# Mutational study of a nanobody designed against an Oscillospiraceae response regulator

Target, a response regulator from Oscillospiraceae (possibly a single domain of it): MMEKILYVEDDLSLIDGLQYTLENSGYSVDNARTVQQALTLFKSNLYHLLLLDVTLPDGSGFDICKF

Starting binder, a nanobody of 126 residues: QVQLQESGGGLVQAGGSLRLSCAASGGTFNFTYMAWFRQAPGKAREFAAGISSLDGSTDYEDSVKGRFTISRDNAKNTMYLQMNSLKPEDTAVYYCAALQEVALYPPTILIYAPYWGKGTQVTVSS

The site centred on a leucine-rich target strand, Leu49 to Asp53, and its flanking loops. Binder residues 108 to 112, in CDR3, paired with this stretch through backbone hydrogen bonds. The nanobody framework covered target Phe42, Lys43 and Leu46, while CDR1 and CDR2 reached target Phe67 and Asp63, respectively. Numbering is sequential along each chain and follows no antibody scheme.

All structures, and every gain, loss or retention of binding, were computed rather than measured. Each step mutated the parent sequence, meaning the best design up to that point.

Step 1. The mutations T32R and Y112F replaced Thr32, which had no lasting target contact, and Tyr112, which paired with the backbone of target Leu50 and lay against Leu52. With them, the predicted association seemed to hold, and the parent sequence was kept. Phe112 preserved both contacts, while Arg32 only grazed target Ile64 and Cys65, suggesting that the tyrosine hydroxyl was dispensable.

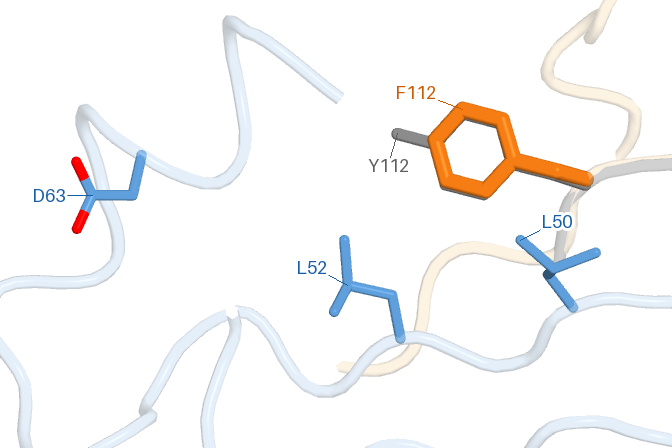
Y112F beside target Leu50, Leu52 and Asp63, with the old side chain gray, the new one orange and target residues blue. Here and below, any dashes link polar atoms that lie close in one sampled model; the description keeps to bonds found in a majority of the models.

Step 2. L54Y, S57T and L110F altered residues that, respectively, rested on target Asp63, brushed Lys66, and lay on Val54 while pairing with the Leu52 backbone. Their predicted affinity trailed that of the parent sequence. The variant could not be placed reliably on the target, so crowding by the new aromatic rings remained a conjecture.

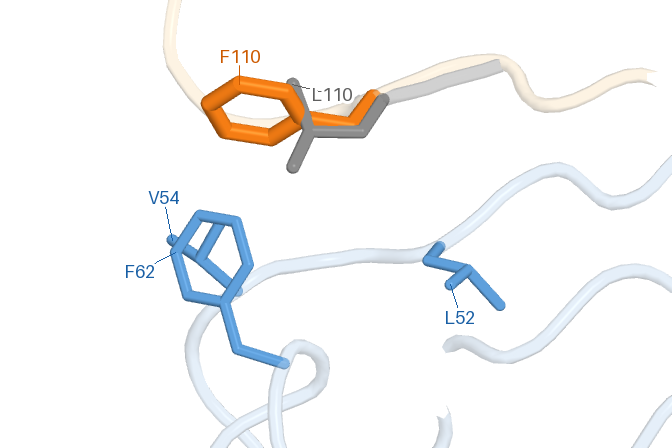
L110F with target Leu52, Val54 and Phe62.

Step 3. Y33F and L110S changed Tyr33, which touched target Phe67 and hydrogen-bonded to its backbone, and Leu110, the partner of target Leu52 and Val54. Due to these mutations, the modelled interaction was severely undermined. No dependable geometry emerged, but losing either the tyrosine hydroxyl or the nonpolar cover over Val54 could have contributed.

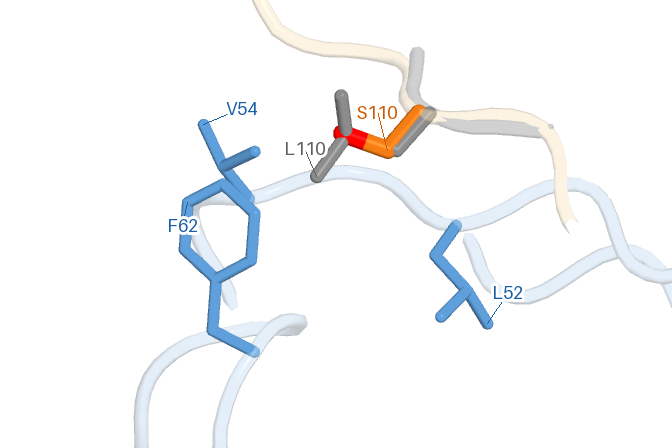
L110S near target Leu52, Val54 and Phe62.

Step 4. L54F replaced the leucine against target Asp63, and T108K replaced a threonine that hydrogen-bonded to target Asp53, paired with the Val54 backbone and touched Thr55. The variant was predicted to be a worse binder than the parent sequence. Its placement was uncertain, leaving no evidence that lysine formed the salt bridge that Asp53 might have offered.

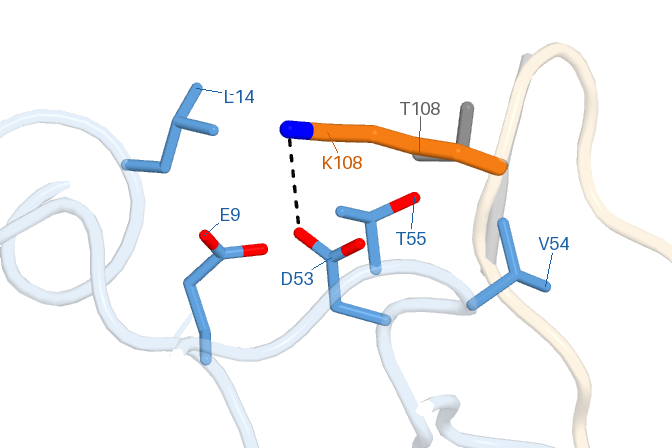
T108K among target Glu9, Asp53, Val54 and Thr55.

Step 5. E101L, I109T and L110E affected Glu101, which had no steady partner, Ile109, which lay on target Leu51 and Asp53, and Leu110, on target Val54. Once they were introduced, the nanobody became a much weaker binder in the prediction. The complex was poorly defined; an added carboxylate near target Asp53 was one possible liability.

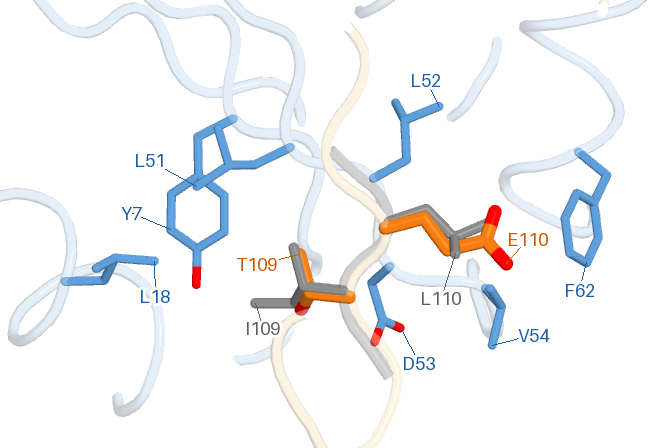
L110E and I109T along target Leu51, Leu52, Asp53 and Val54.

Step 6. Y33R, T108W and I109V changed the binder's contacts with target Phe67, with Asp53 to Thr55, and with Leu51 and Asp53, respectively. The computed consequence was far worse binding. No trustworthy structure apportioned the loss, although tryptophan may have been too bulky for a site suited to a polar hydrogen-bond donor.

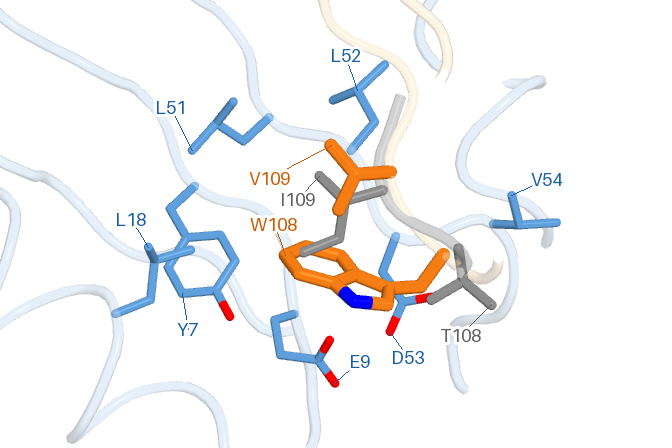
T108W and I109V with target Tyr7, Leu51, Asp53 and Val54.

Step 7. T108G, I109T and Y112F altered the side chains facing target Asp53, Leu51 and Leu52, respectively. With these mutations, the predicted association deteriorated sharply, and the new contacts could not be assigned. Since Y112F had been tolerated in step 1, suspicion fell on the others: glycine loosens a strand and offers no side-chain hydrogen bond, and threonine is less hydrophobic than isoleucine.

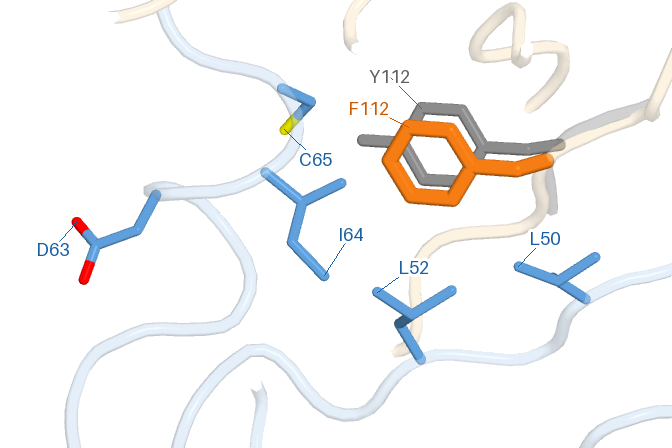
Y112F with target Leu50, Leu52, Ile64 and Cys65.

Step 8. S57D, L99F and Y112L replaced Ser57, which skimmed target Lys66, Leu99, which sat on target Phe42 and Leu50, and Tyr112, over target Leu52. The affinity expected of this variant fell far below that of the parent sequence. Its binding mode was unresolved, but adding one ring and removing another may have spoiled the fit around Leu50.

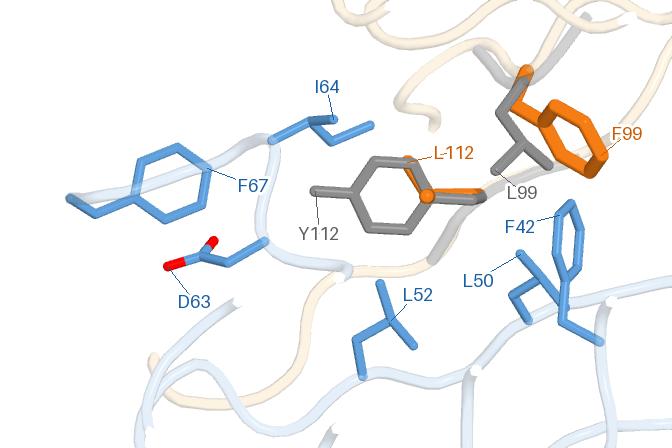
Y112L and L99F around target Phe42, Leu50 and Leu52.

Step 9. I109S, L110F and I111S changed consecutive residues that lay on target Leu51 and Asp53, on Val54, and on Leu49 and Leu51. The computed interaction was greatly undermined as a result. No credible arrangement was found, though two serines would plausibly have left the target's leucines without a hydrophobic partner.

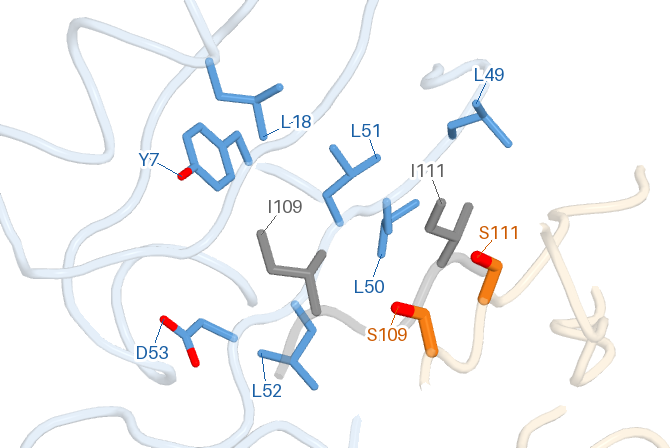
I111S and I109S, laid onto the parent's pose, beside target Leu49, Leu51 and Asp53.

Step 10. S57Y enlarged the serine at the fringe of target Lys66, and I111V shortened the isoleucine on target Leu49 and Leu51. The variant was modelled as a worse binder than the parent sequence. With its orientation in doubt, a thinner contact at position 111 could not be distinguished from an effect of the tyrosine.

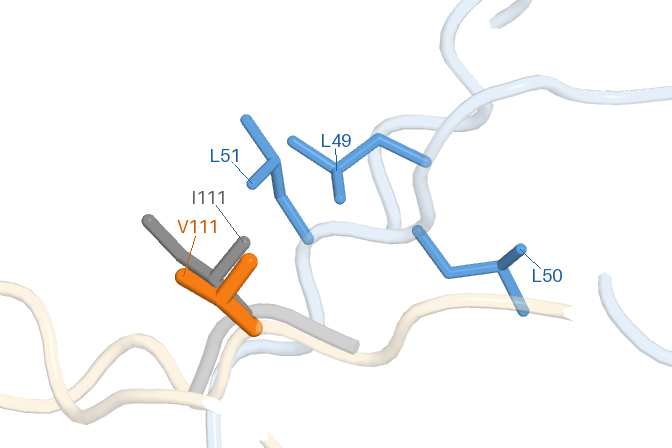
I111V against target Leu49, Leu50 and Leu51.

Step 11. Y112F and P114I replaced Tyr112, the partner of target Leu50 and Leu52, and Pro114, which rested on target His48. Once they were introduced, the nanobody became a far tighter binder by prediction, and this variant became the parent sequence. Ile114 lay against target Tyr47 and His48 and formed a backbone hydrogen bond with His48, while Phe112 touched target Leu50, Leu52 and Cys65. Binder Phe47 and Trp116 gained hydrogen bonds to the backbones of target Lys43 and Tyr47, respectively, although binder Leu99 left target Leu50. Proline lacks an amide hydrogen, so its replacement probably let the strand pairing extend. Step 1 also pointed toward P114I, but that mutation was never tested alone.

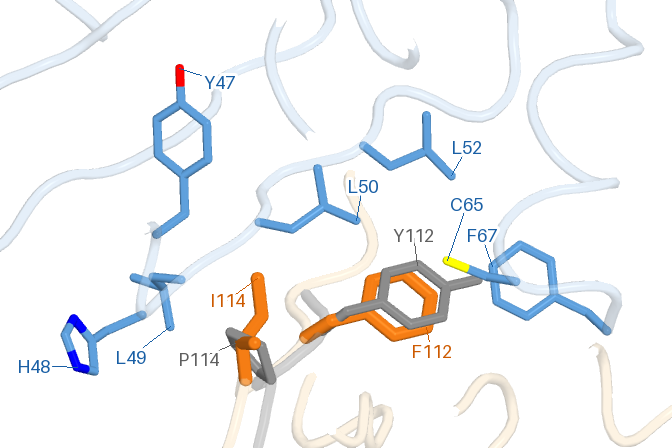
Y112F and P114I with target Tyr47, His48, Leu50, Leu52 and Cys65.

Step 12. T108S, I109T and L110K changed the segment facing target Leu51 to Thr55. Predicted binding held, and the parent sequence stayed. Ser108 kept its hydrogen bonds to target Asp53 and Val54, Thr109 touched target Leu51 and Leu52, and Lys110 retained the leucine's contacts. The methylene groups of lysine apparently served as a nonpolar surface against Val54.

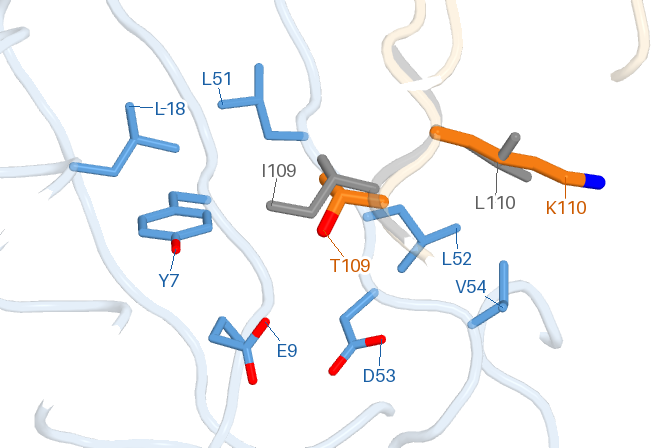
L110K and I109T along target Leu51, Leu52, Asp53 and Val54.

Step 13. E101I replaced a glutamate with no regular contact, and I114Y replaced the isoleucine on target Tyr47 and His48. With this pair, the modelled association deteriorated greatly. No reliable complex was obtained; the ring may have disturbed the pairing with His48, although an indirect role for binder Glu101 was not excluded.

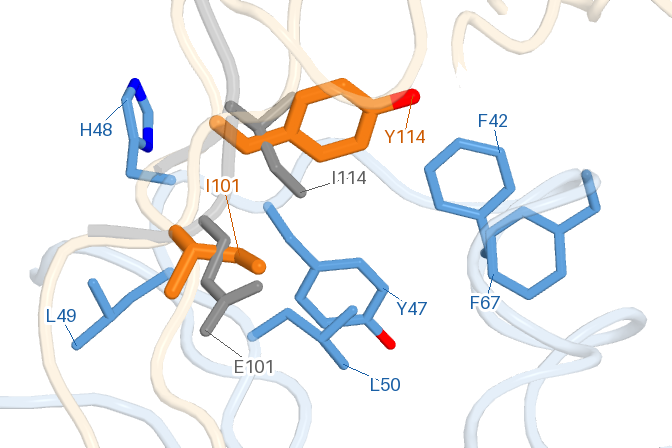
I114Y and E101I with target Phe42, Tyr47, His48 and Phe67.

Step 14. S52N changed a serine in glancing contact with target Asp63 and Lys66, and I109F changed the isoleucine on target Leu51 and Asp53. The computed affinity trailed that of the parent sequence. Asn52 bonded to the backbone of target Cys65, and Phe109 left Leu51 to touch target Tyr7, Leu52 and Asp53. Binder Thr108 lost its hydrogen bond to Asp53 and binder Phe112 its contact with Leu52, suggesting that the new contacts came at their neighbours' expense.

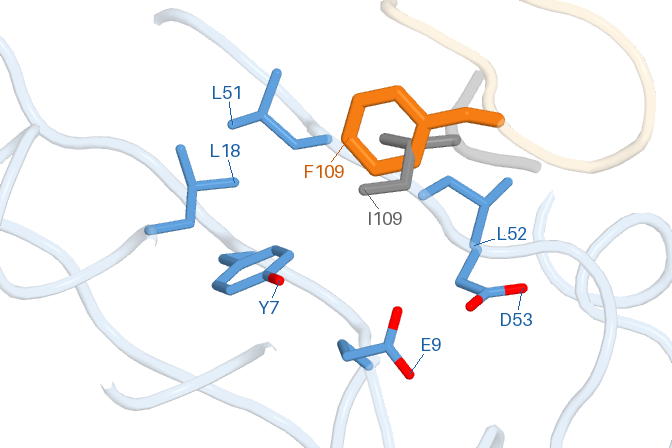
I109F among target Tyr7, Leu51, Leu52 and Asp53.

Step 15. S57Y and I109N replaced the serine bordering target Lys66 and the isoleucine on target Leu51 and Asp53. Due to these mutations, the predicted interaction was undermined. Yet Tyr57 lay on target Lys66 and Phe67, and Asn109 touched target Leu52 and Asp53, bonding to the latter's backbone. These gains did not explain the result; lost hydrophobic contact with Leu51 may have outweighed them.

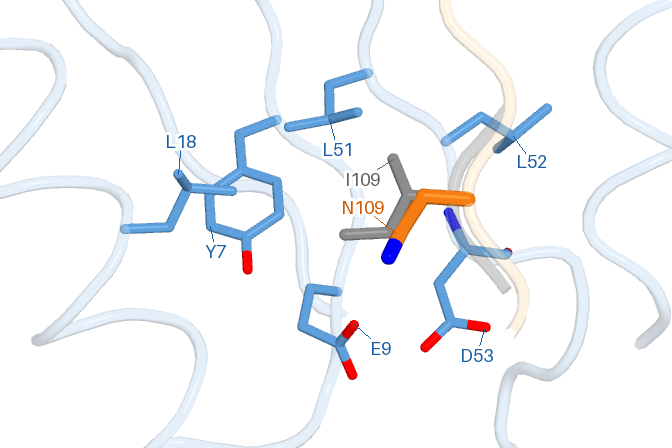
I109N beside target Leu51, Leu52 and Asp53.

Step 16. L54N, T108Q and L110I altered Leu54, which now rested on target Lys66 and Phe67, and two residues paired with target Leu52 to Thr55. The variant was predicted to be about as good a binder as the parent sequence, which was retained. Asn54 added a hydrogen bond to the Lys66 backbone, Gln108 still bonded to Asp53, and Ile110 still covered Val54. Each replacement seemed able to do its predecessor's work.

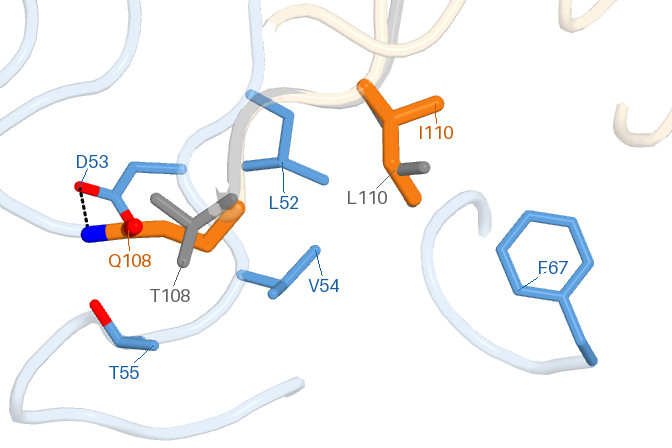
T108Q and L110I with target Leu52, Asp53, Val54 and Thr55.

Step 17. S52D, L110M and I114R replaced the serine near target Asp63 and Lys66, the leucine on Val54, and the isoleucine on Tyr47 and His48. Once they were introduced, the nanobody was expected to be a far weaker binder. Its position was indeterminate, but repulsion between binder Asp52 and target Asp63, or a poor fit of arginine at position 114, was plausible.

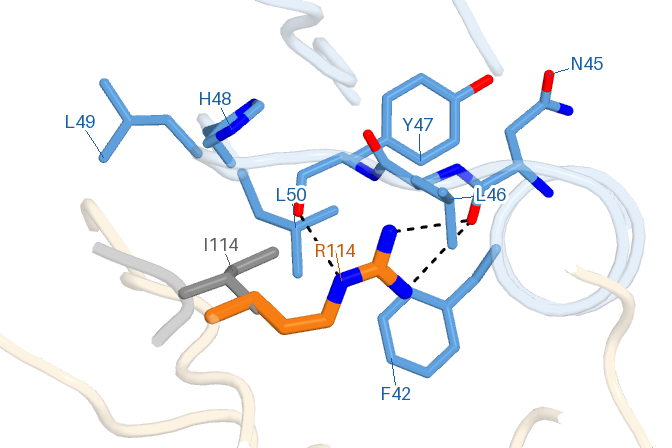
I114R near target Leu46, Tyr47 and His48.

Step 18. T108S and L110K changed the partners of target Leu52 to Thr55, and A113R replaced an alanine that scarcely reached target His48 and Leu49. Predicted binding improved, and the variant became the parent sequence. Ser108 and Lys110 preserved the hydrogen bonds, Arg113 made only marginal contact, and binder Ile111 left target Leu49, so the contacts did not explain the gain. Comparison with step 12 implicated Arg113, the retention of Ile109, or both.

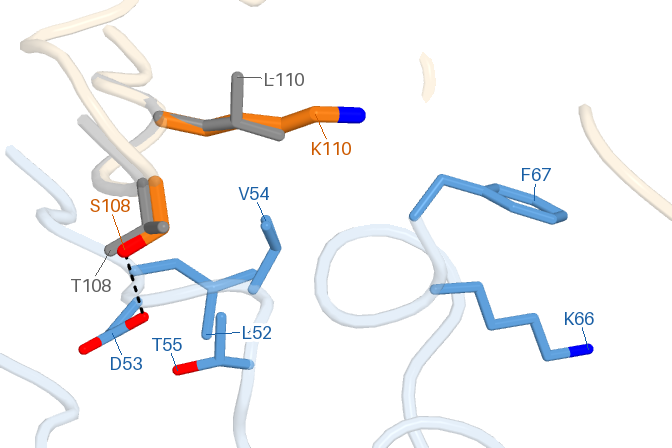
L110K and T108S with target Leu52, Asp53, Val54 and Thr55.

The best design overall carried T108S, L110K, Y112F, A113R and P114I: QVQLQESGGGLVQAGGSLRLSCAASGGTFNFTYMAWFRQAPGKAREFAAGISSLDGSTDYEDSVKGRFTISRDNAKNTMYLQMNSLKPEDTAVYYCAALQEVALYPPSIKIFRIYWGKGTQVTVSS

It was predicted to bind far better than the starting nanobody, with moderate confidence in the modelled interface.

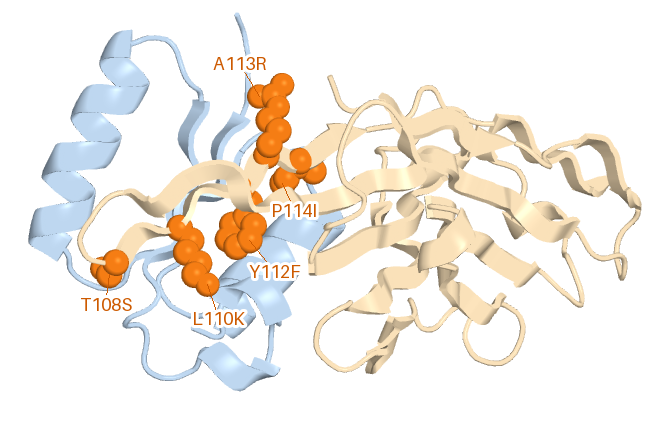
The whole final complex, with the target pale blue, the binder pale orange and the side chains that differ from the start as orange spheres.

The predictions favored a CDR3 that paired with the target like an added strand, with backbone hydrogen bonds from binder positions 108, 110, 112 and 114 to target Val54, Leu52, Leu50 and His48. Position 108 suited a neutral donor to target Asp53, whether serine, threonine or glutamine. Position 110 accepted leucine, isoleucine or lysine over target Val54. The best designs had an aromatic ring at 112, isoleucine rather than proline at 114, and isoleucines at 109 and 111 against target Leu51, although threonine at 109 was tolerated in one combination.

Outside the strand, binder Phe37, Phe47 and Leu99 covered target Phe42 and Lys43, binder Arg45 and Trp116 met target Leu46, and binder Asp59 formed a salt bridge with Lys43. Of these, only Leu99 was varied.

The predictions disfavored variants that gave up contact with target Leu51, placed acids at binder positions 52, 57 or 110, or introduced aromatic rings at 108, 109, 110 or 114. Glycine or lysine at 108, serine or methionine at 110, and arginine at 114 also appeared only in variants predicted to be weaker. Because every mutation came with others, these cautions applied more firmly to the combinations than to any single residue.